# Tuning a nanobody against a bacterial HicB family protein

The starting design is a nanobody that lays its CDR3 loop along a strand and a neighbouring helix of the target, a putative RNase H-like HicB family nuclease from bacteria, or possibly one domain of it. All structures and binding outcomes here come from computation, not experiment.

Target: MKGYVVVFEGDEASGYSAYSPDLPGVIAAGDTRGETEQLMWEAMIEHVAALREMGESVPEPATCADATVVDISAA

Starting design: QVQLVESGGGVVQTGDSLMLSCTVSGHISRFAVYGWFRQTPRKQREFVAAISNIGDITIYGNSVKGRFTVSRDNAKNMVYLRMNSLKPEDTAVYFCAVEEGRRLLFFLPENYNYWGQGTQVTVSS

The predicted pose of the binder on its target:
């Protein structure tokens, strides 16, 4: 599978932000998770297009991501 | 009314190190990117380095990667550029800039909303 991992942070009260480990130099921010996802999609496309126009290499997707919840309250 | 003031420029010799500071005043969204750009009289502004407000994500221009480090101190509202192993081709006016918005593209100068007046760095042979 060839895709860029996007990490979303935040909540409804403080807003959301997004970044991609394999595409440093672009982030998005929005009021909702869905808005932020759309903004990040648009920003990543714009970022990659700008890199290509400047003759820069576009980083390949390389990060695999997983998430788990670790409960340390019982320690 | 965001204001940016650069300091720390000067004349140094090839191989020296120098640290630039940028004092940021006014209200800045937590969704912001702080950038350093440089310019000589005959060229467009060149991207040097940037750091995001969230996540402290950094990116560097190819000509300075490995030699320059961008950092910030949020408590002091300061952004820094540490420049090591300076070369004559690093001679330029260095500008601090801030980008705020919903889509933050670190290396594009046209996306930055606020700019400082610049500080001269001159590297002698």
């Amino acid at each position: 599978m060839k895709g860029y991992v996007v990490v979303f942070e935040g909540d409804e009260a403080s807003g959301y932000s997004a970044y991609s480990p394999d595409l440093p130099g672009v982030i998005a921010a929005g009021d909702t998770r869905g808005e932020t996802e759309q903004l990040m999609w648009e920003a990543m496309i714009e970022h990659v297009a700008a890199l290509r126009e400047m003759g820069e290499s576009v980083p390949e997707p390389a990060t695999c991501a997983d998430a788990t919840v670790v409960d340390i309250s019982a320690a | 009314q965001v204001q940016l003031v650069e300091s720390g420029g000067g004349v140094v010799q090839t191989g020296d190190s120098l640290m630039l500071s940028c004092t940021v005043s006014g209200h800045i969204s937590r969704f912001a990117v702080y950038g350093w750009f440089r310019q000589t009289p005959r060229k467009q502004r060149e991207f040097v380095a940037a750091i995001s407000n969230i996540g402290d994500i950094t990116i560097y221009g190819n000509s300075v990667k490995g030699r320059f480090t961008v950092s910030r101190d949020n408590a002091k509202n300061m952004v820094y550029l540490r420049m090591n192993s300076l070369k004559p081709e690093d001679t330029a006016v260095y500008f601090c800039a801030v980008e705020e918005g919903r889509r933050l593209l670190f290396f594009l100068p046209e996306n930055y909303n606020y700019w400082g007046q610049g500080t001269q760095v001159t590297v002698s042979s």

Residues are numbered sequentially along each chain, not by an antibody scheme. In CDR3, Arg102, Leu104 and Phe106 form backbone hydrogen bonds with the target's Ala29, Ile27 and Gly25, respectively. Arg103, Leu105, Phe107 and Leu108 rest against the target helix that includes Leu39 and Met54. CDR1 and CDR2 meet the target around Ser17 and Tyr19, and framework Asn62 hydrogen-bonds to target Glu56.

Each mutant is built on the running best and compared with it, beginning with this design.

## 1. Phe107Thr

Phe107 in CDR3 packs against the target's helical residues His47, Ala50, Leu51 and Met54. With threonine here, predicted affinity falls. The new side chain only grazes target His47 and Met54, and is probably too short to cover this largely nonpolar patch.

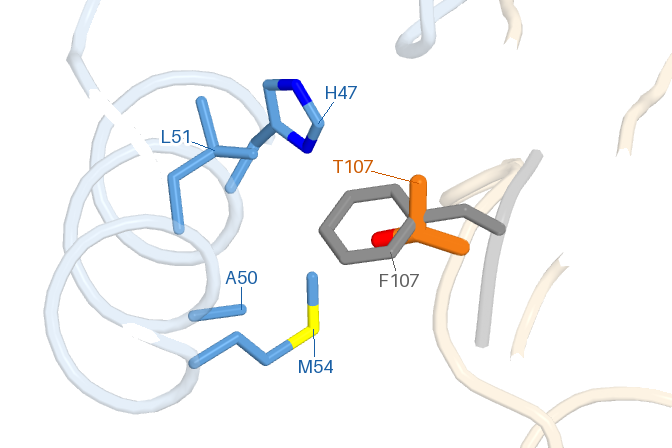
Phe107Thr beside His47, Ala50, Leu51 and Met54, with the old side chain gray, the new one orange and target residues blue. The close-ups each come from a single predicted structure, whose polar contacts are dashed; the discussion ignores those that don't recur across predictions.

## 2. Arg102Leu and Arg103Met

Besides its backbone bond, Arg102 forms salt bridges with target Asp31 and Glu35 and leans on Leu39. Arg103 pairs with target Glu46 and touches Leu39 and Ala43. The mutant is a far poorer predicted binder, with no reliable pose. Removing both positive charges beside an acidic surface may be costly, but their effects cannot be separated.

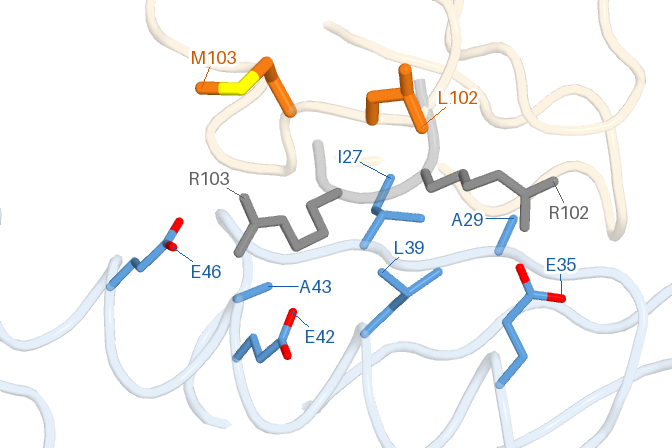
Arg102Leu and Arg103Met near target Ala29, Glu35, Leu39, Ala43 and Glu46.

## 3. Ser52Asn and Phe106Pro

Ser52 in CDR2 just brushes target Ile27, while Phe106 covers target Gly25, Val26 and Ile27. This pair underperforms in silico, and its placement is uncertain. Proline lacks both an aromatic ring and a backbone NH, so it could disturb the packing and the pairing with target Gly25. Asn52 may also contribute.

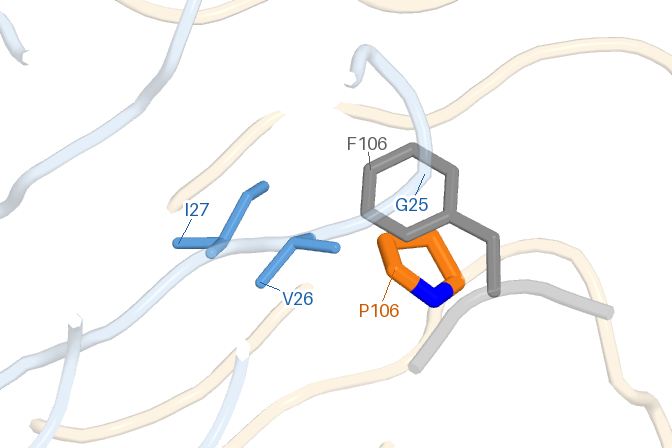
Phe106Pro beside target Gly25, Val26 and Ile27.

## 4. Arg30Asn and Ser52Leu

Arg30 in CDR1 hydrogen-bonds to the backbone of target Ser14, and Ser52 lies at the edge of target Ile27. Predicted affinity drops sharply, leaving no dependable model of the complex. Asparagine may not reach the target loop, or leucine may crowd a tight space.

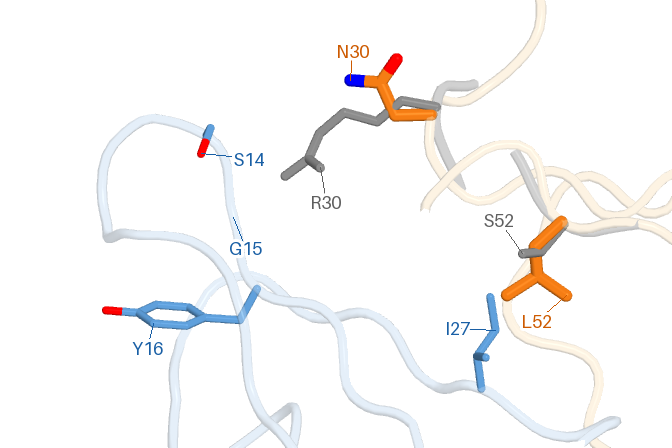
Arg30Asn and Ser52Leu, laid onto the earlier design's pose, near target Ser14, Gly15, Tyr16 and Ile27.

## 5. Arg30Tyr

Here Arg30, the partner of target Ser14, changes alone. The substitution is predicted to be harmful. Tyr30 finds no stable target contact, suggesting that arginine's long, flexible hydrogen-bond donor suits this loop better than a rigid ring does.

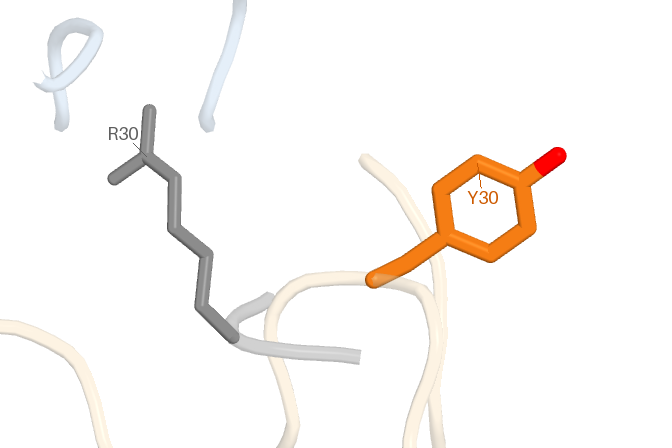
Arg30Tyr, with the old binder laid onto the new pose and no target residue close enough to draw.

## 6. Phe31Met and Leu105Asn

Phe31 in CDR1 rests on target Ser17 and Ala29. Leu105 sits between target Val26 and the helical Ala43, Glu46 and His47. The result is a poorer predicted binder whose pose is unresolved. A polar amide may fit badly between strand and helix, although Phe31 loses its ring at the same time.

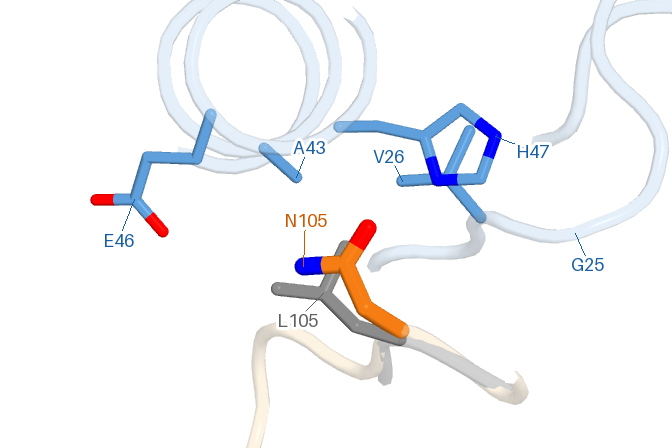
Leu105Asn among target Gly25, Val26, Ala43, Glu46 and His47.

## 7. Arg102Phe and Arg103Trp

Aromatic rings replace the arginines that pair with target Asp31, Glu35 and Glu46. The mutant underperforms badly in silico and cannot be placed with confidence. Lost charge, added bulk or both could be responsible.

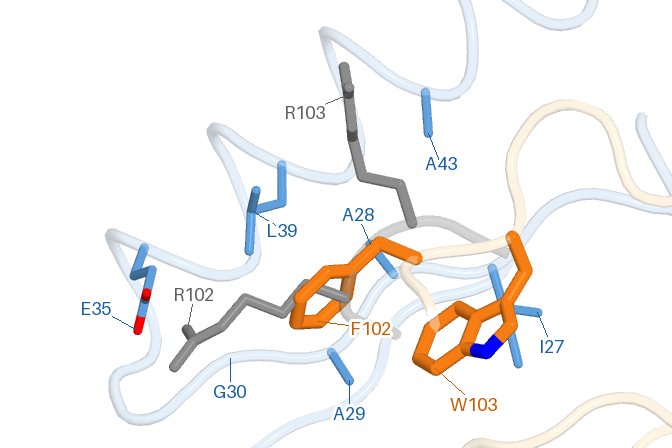
Arg102Phe and Arg103Trp, laid onto the earlier design's pose, near target Ala29, Glu35, Leu39 and Ala43.

## 8. Gly101Lys and Phe106Asp

Gly101 in CDR3 lightly touches target Ala29, and Phe106 lies over target Gly25 to Ile27. Predicted affinity falls steeply, and no trustworthy pose emerges. Aspartate would put a charge on a nonpolar surface, while lysine might restrict the loop's shape.

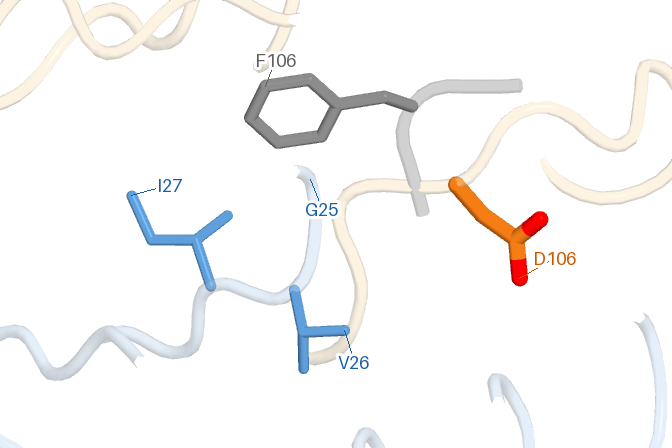
Phe106Asp beside target Gly25, Val26 and Ile27.

## 9. Leu104Ile and Phe106Gly

Both original residues pack against target Ile27 and pair with the target's backbone. Together, the substitutions are predicted to be very harmful, and the binding mode is uncertain. Glycine removes a side chain and adds flexibility, a plausible cause, though isoleucine's different branching may also matter.

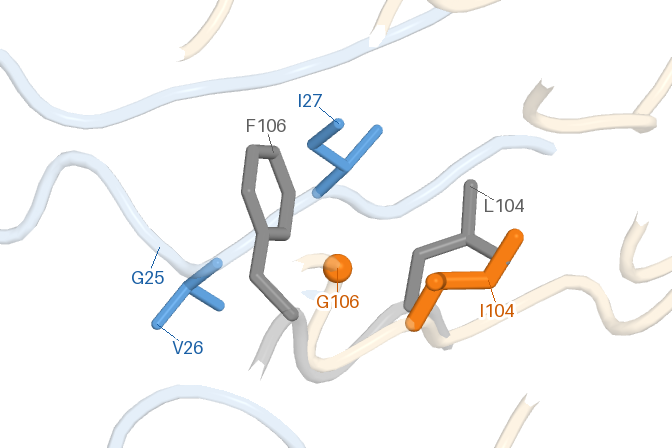
Leu104Ile and Phe106Gly beside target Gly25, Val26 and Ile27.

## 10. Gly55Arg

Gly55 in CDR2 has no persistent contact with the target. With arginine in its place, predicted affinity rises sharply, and the mutant becomes the running best. Arg55 forms a salt bridge with target Glu9 and packs against Tyr19, while the binder's Ile57 gains contact with target Ile27. The long, charged side chain appears to recruit an unused acidic partner without sacrificing an existing interaction.

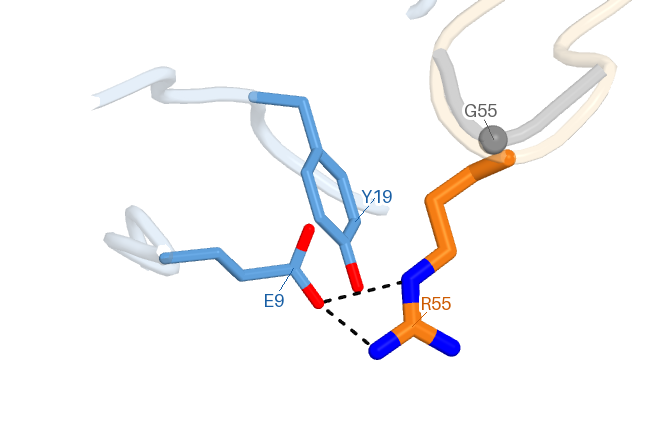
Gly55Arg with target Glu9 and Tyr19.

## 11. Ile59Thr and Phe106Asp

In the running best, which now carries Arg55, both Ile59 of CDR2 and Phe106 touch target Gly25. This mutant is a much poorer predicted binder. Neither new residue holds a target contact, and the binder's Phe31, Asn62 and Leu108 lose their respective contacts with target Tyr16, Glu56 and Ala50. Making this nonpolar cluster polar seems to unsettle the wider interface.

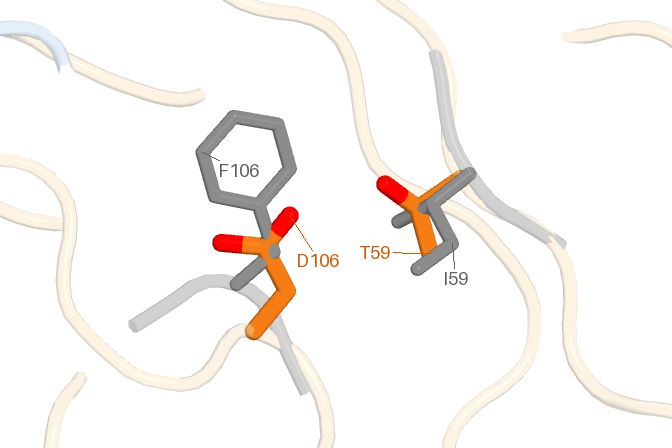
Phe106Asp and Ile59Thr, with the old binder laid onto the new pose and no target residue close enough to draw.

## 12. Leu104Phe and Phe107Arg

Leu104 lies on target Ile27, and Phe107 on the helical patch from His47 to Met54. Predicted affinity is essentially unchanged, so the running best stays. Phe104 preserves the backbone bond and packing. Arg107 gives up target His47 and Ala50 but still reaches Leu51 and Met54, and a new salt bridge with Glu56 may offset the loss.

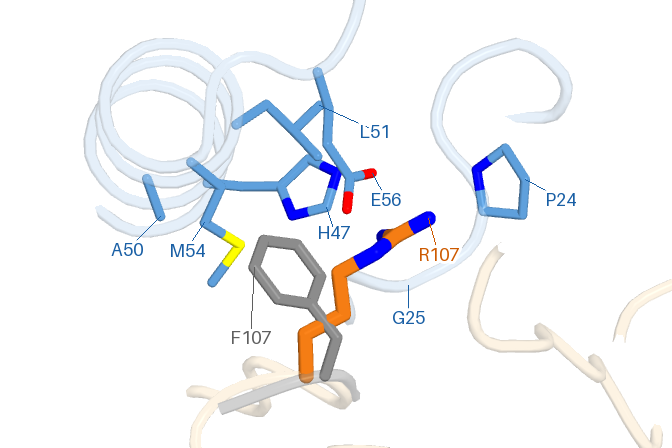
Phe107Arg near target His47, Ala50, Leu51, Met54 and Glu56.

## 13. Phe106Leu

Phe106, which spans target Gly25, Val26 and Ile27, is exchanged for a smaller hydrophobic residue. The mutant underperforms by a wide margin in silico. Leu106 keeps the backbone bond and touches target Gly25 and Ile27, but loses Val26. Elsewhere, Phe31 leaves target Tyr16, while Arg55 and Arg102 add packing on target Glu9 and Ala29. These modest shifts hardly explain so large a drop, but the isolated substitution suggests that the broad, flat ring matters.

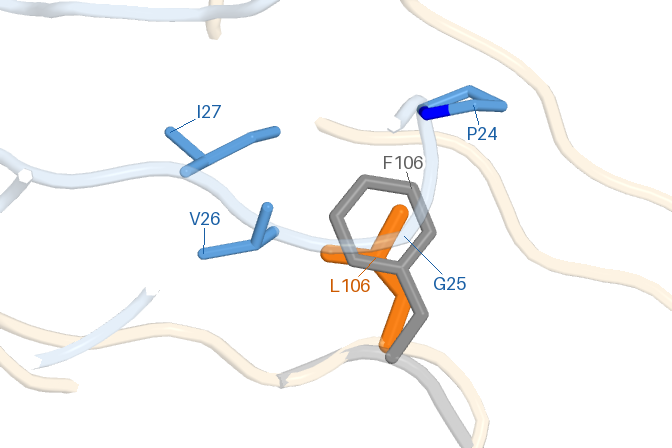
Phe106Leu beside target Pro24, Gly25, Val26 and Ile27.

## 14. Ile57Trp and Ile59Thr

These CDR2 isoleucines touch the target at Tyr19, Pro24 and Ile27 (Ile57) and at Gly25 (Ile59). Predicted affinity falls. Thr59 retains its contact, but Trp57 loses target Pro24. Phe31 also slips from target Tyr16 and Ser17, although Arg55 adds packing on Glu9. The bulky indole may shift the binder, but threonine's share is unknown.

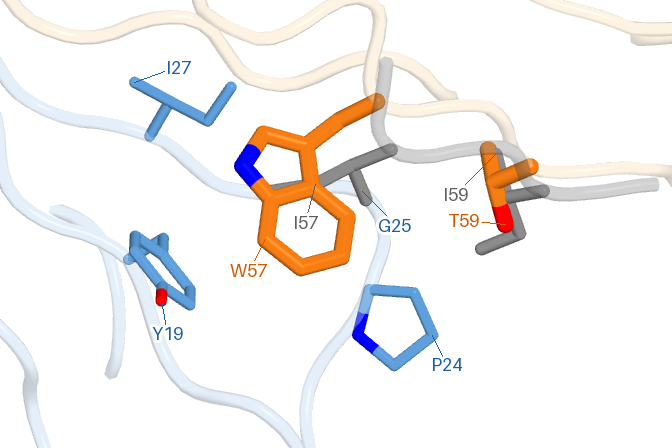
Ile57Trp and Ile59Thr near target Tyr19, Pro24, Gly25 and Ile27.

## 15. Phe31Tyr and Phe106Met

In the running best, Phe31 meets target Tyr16, Ser17 and Ala29, and Phe106 covers Gly25 to Ile27. The pair is predicted to be strongly harmful and yields no convincing pose. Losing the ring at 106 would fit the leucine result, though the added hydroxyl at 31 cannot be ruled out.

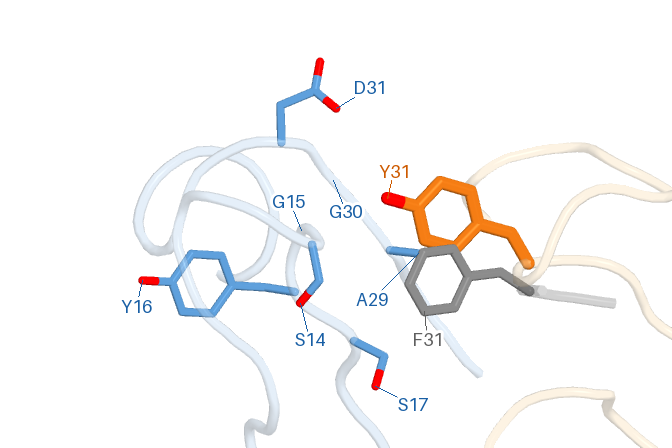
Phe31Tyr near target Ser14, Tyr16, Ser17, Ala29 and Asp31.

## 16. Phe107Leu and Asn111Lys

Phe107 contacts target His47, Ala50, Leu51 and Met54, whereas Asn111, also in CDR3, has no lasting partner. The mutant outperforms the running best in silico and replaces it. Leu107 retains all of those contacts except Ala50, and Arg30 gains packing on target Ser14. Lys111 makes no stable contact. Leucine may fit the helix more comfortably, or lysine's charge may suit the acidic target, but the contacts do not settle this.

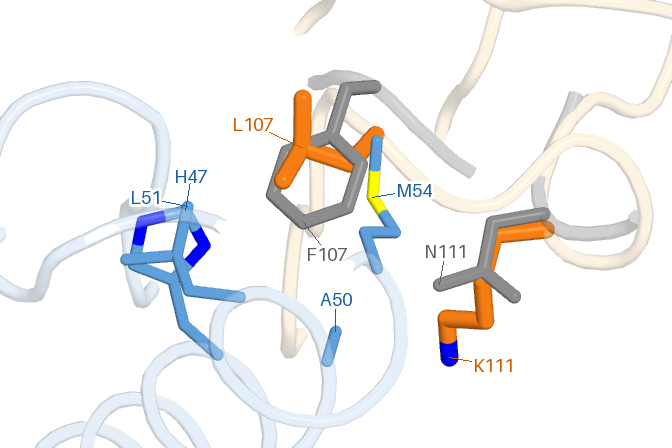
Phe107Leu beside target His47, Ala50, Leu51 and Met54.

## 17. Ile54Val and Arg103Ile

Ile54 in CDR2 skims target Glu9, Ser17 and Ile27. Arg103 rests on target Leu39 and Ala43 and pairs with Glu46. This mutant is a better predicted binder and becomes the running best. Val54 settles against target Ser17 and Ile27, while Ile103 keeps the helix packing without the salt bridge. Arg30 loses its added packing on target Ser14. Compact, branched side chains may fit these spots better, though neither substitution can take sole credit.

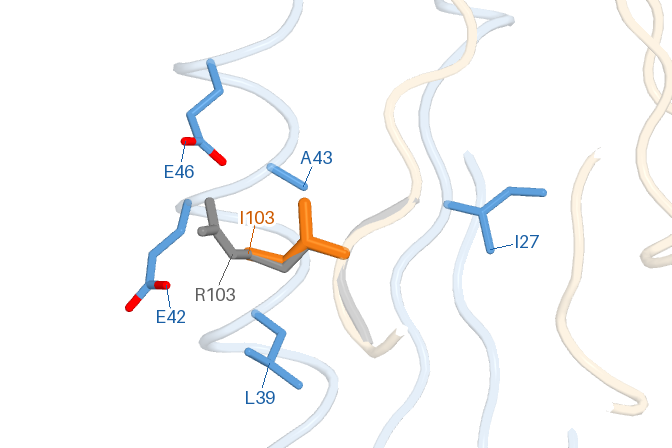
Arg103Ile near target Ile27, Leu39, Glu42, Ala43 and Glu46.

## The final design

The best design overall carries Ile54Val, Gly55Arg, Arg103Ile, Phe107Leu and Asn111Lys. It is a far better predicted binder than the starting design, and its interface is modelled with confidence.

Final sequence: QVQLVESGGGVVQTGDSLMLSCTVSGHISRFAVYGWFRQTPRKQREFVAAISNVRDITIYGNSVKGRFTVSRDNAKNMVYLRMNSLKPEDTAVYFCAVEEGRILLFLLPEKYNYWGQGTQVTVSS

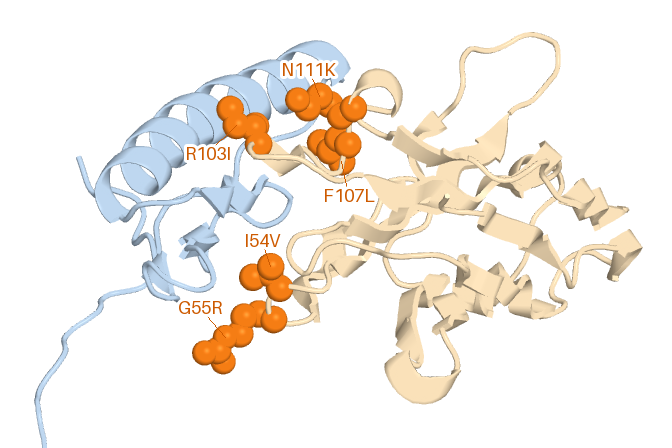
The final complex, with the target pale blue, the binder pale orange and side chains that differ from the start as orange spheres.

## What this target wants

The predictions favor a CDR3 that pairs its backbone with target Gly25, Ile27 and Ala29 through binder positions 106, 104 and 102. Phenylalanine is preferred at 106, where even leucine is predicted to be very harmful. Position 104 appears to accept leucine or phenylalanine.

Along the target helix, the models favor nonpolar side chains: isoleucine at binder position 103, and leucine at 105, 107 and 108. Position 107 seems to need enough length to reach target Leu51 and Met54. The binder's Phe31, Val54, Ile57 and Ile59 extend the packing over the target's strands and an adjoining loop.

Arginine is favored where it finds a partner: at 55 with target Glu9, at 102 with Glu35, and at 30 with the Ser14 backbone. The salt bridge to target Glu46 appears dispensable.

The predictions argue against replacing Phe106, putting a short polar residue at 107 or tyrosine at 30, and removing the arginines at 102 and 103 together. Evidence against the other tested substitutions at 31, 52, 57, 59, 101 and 105 is weaker, because each was made only as part of a pair.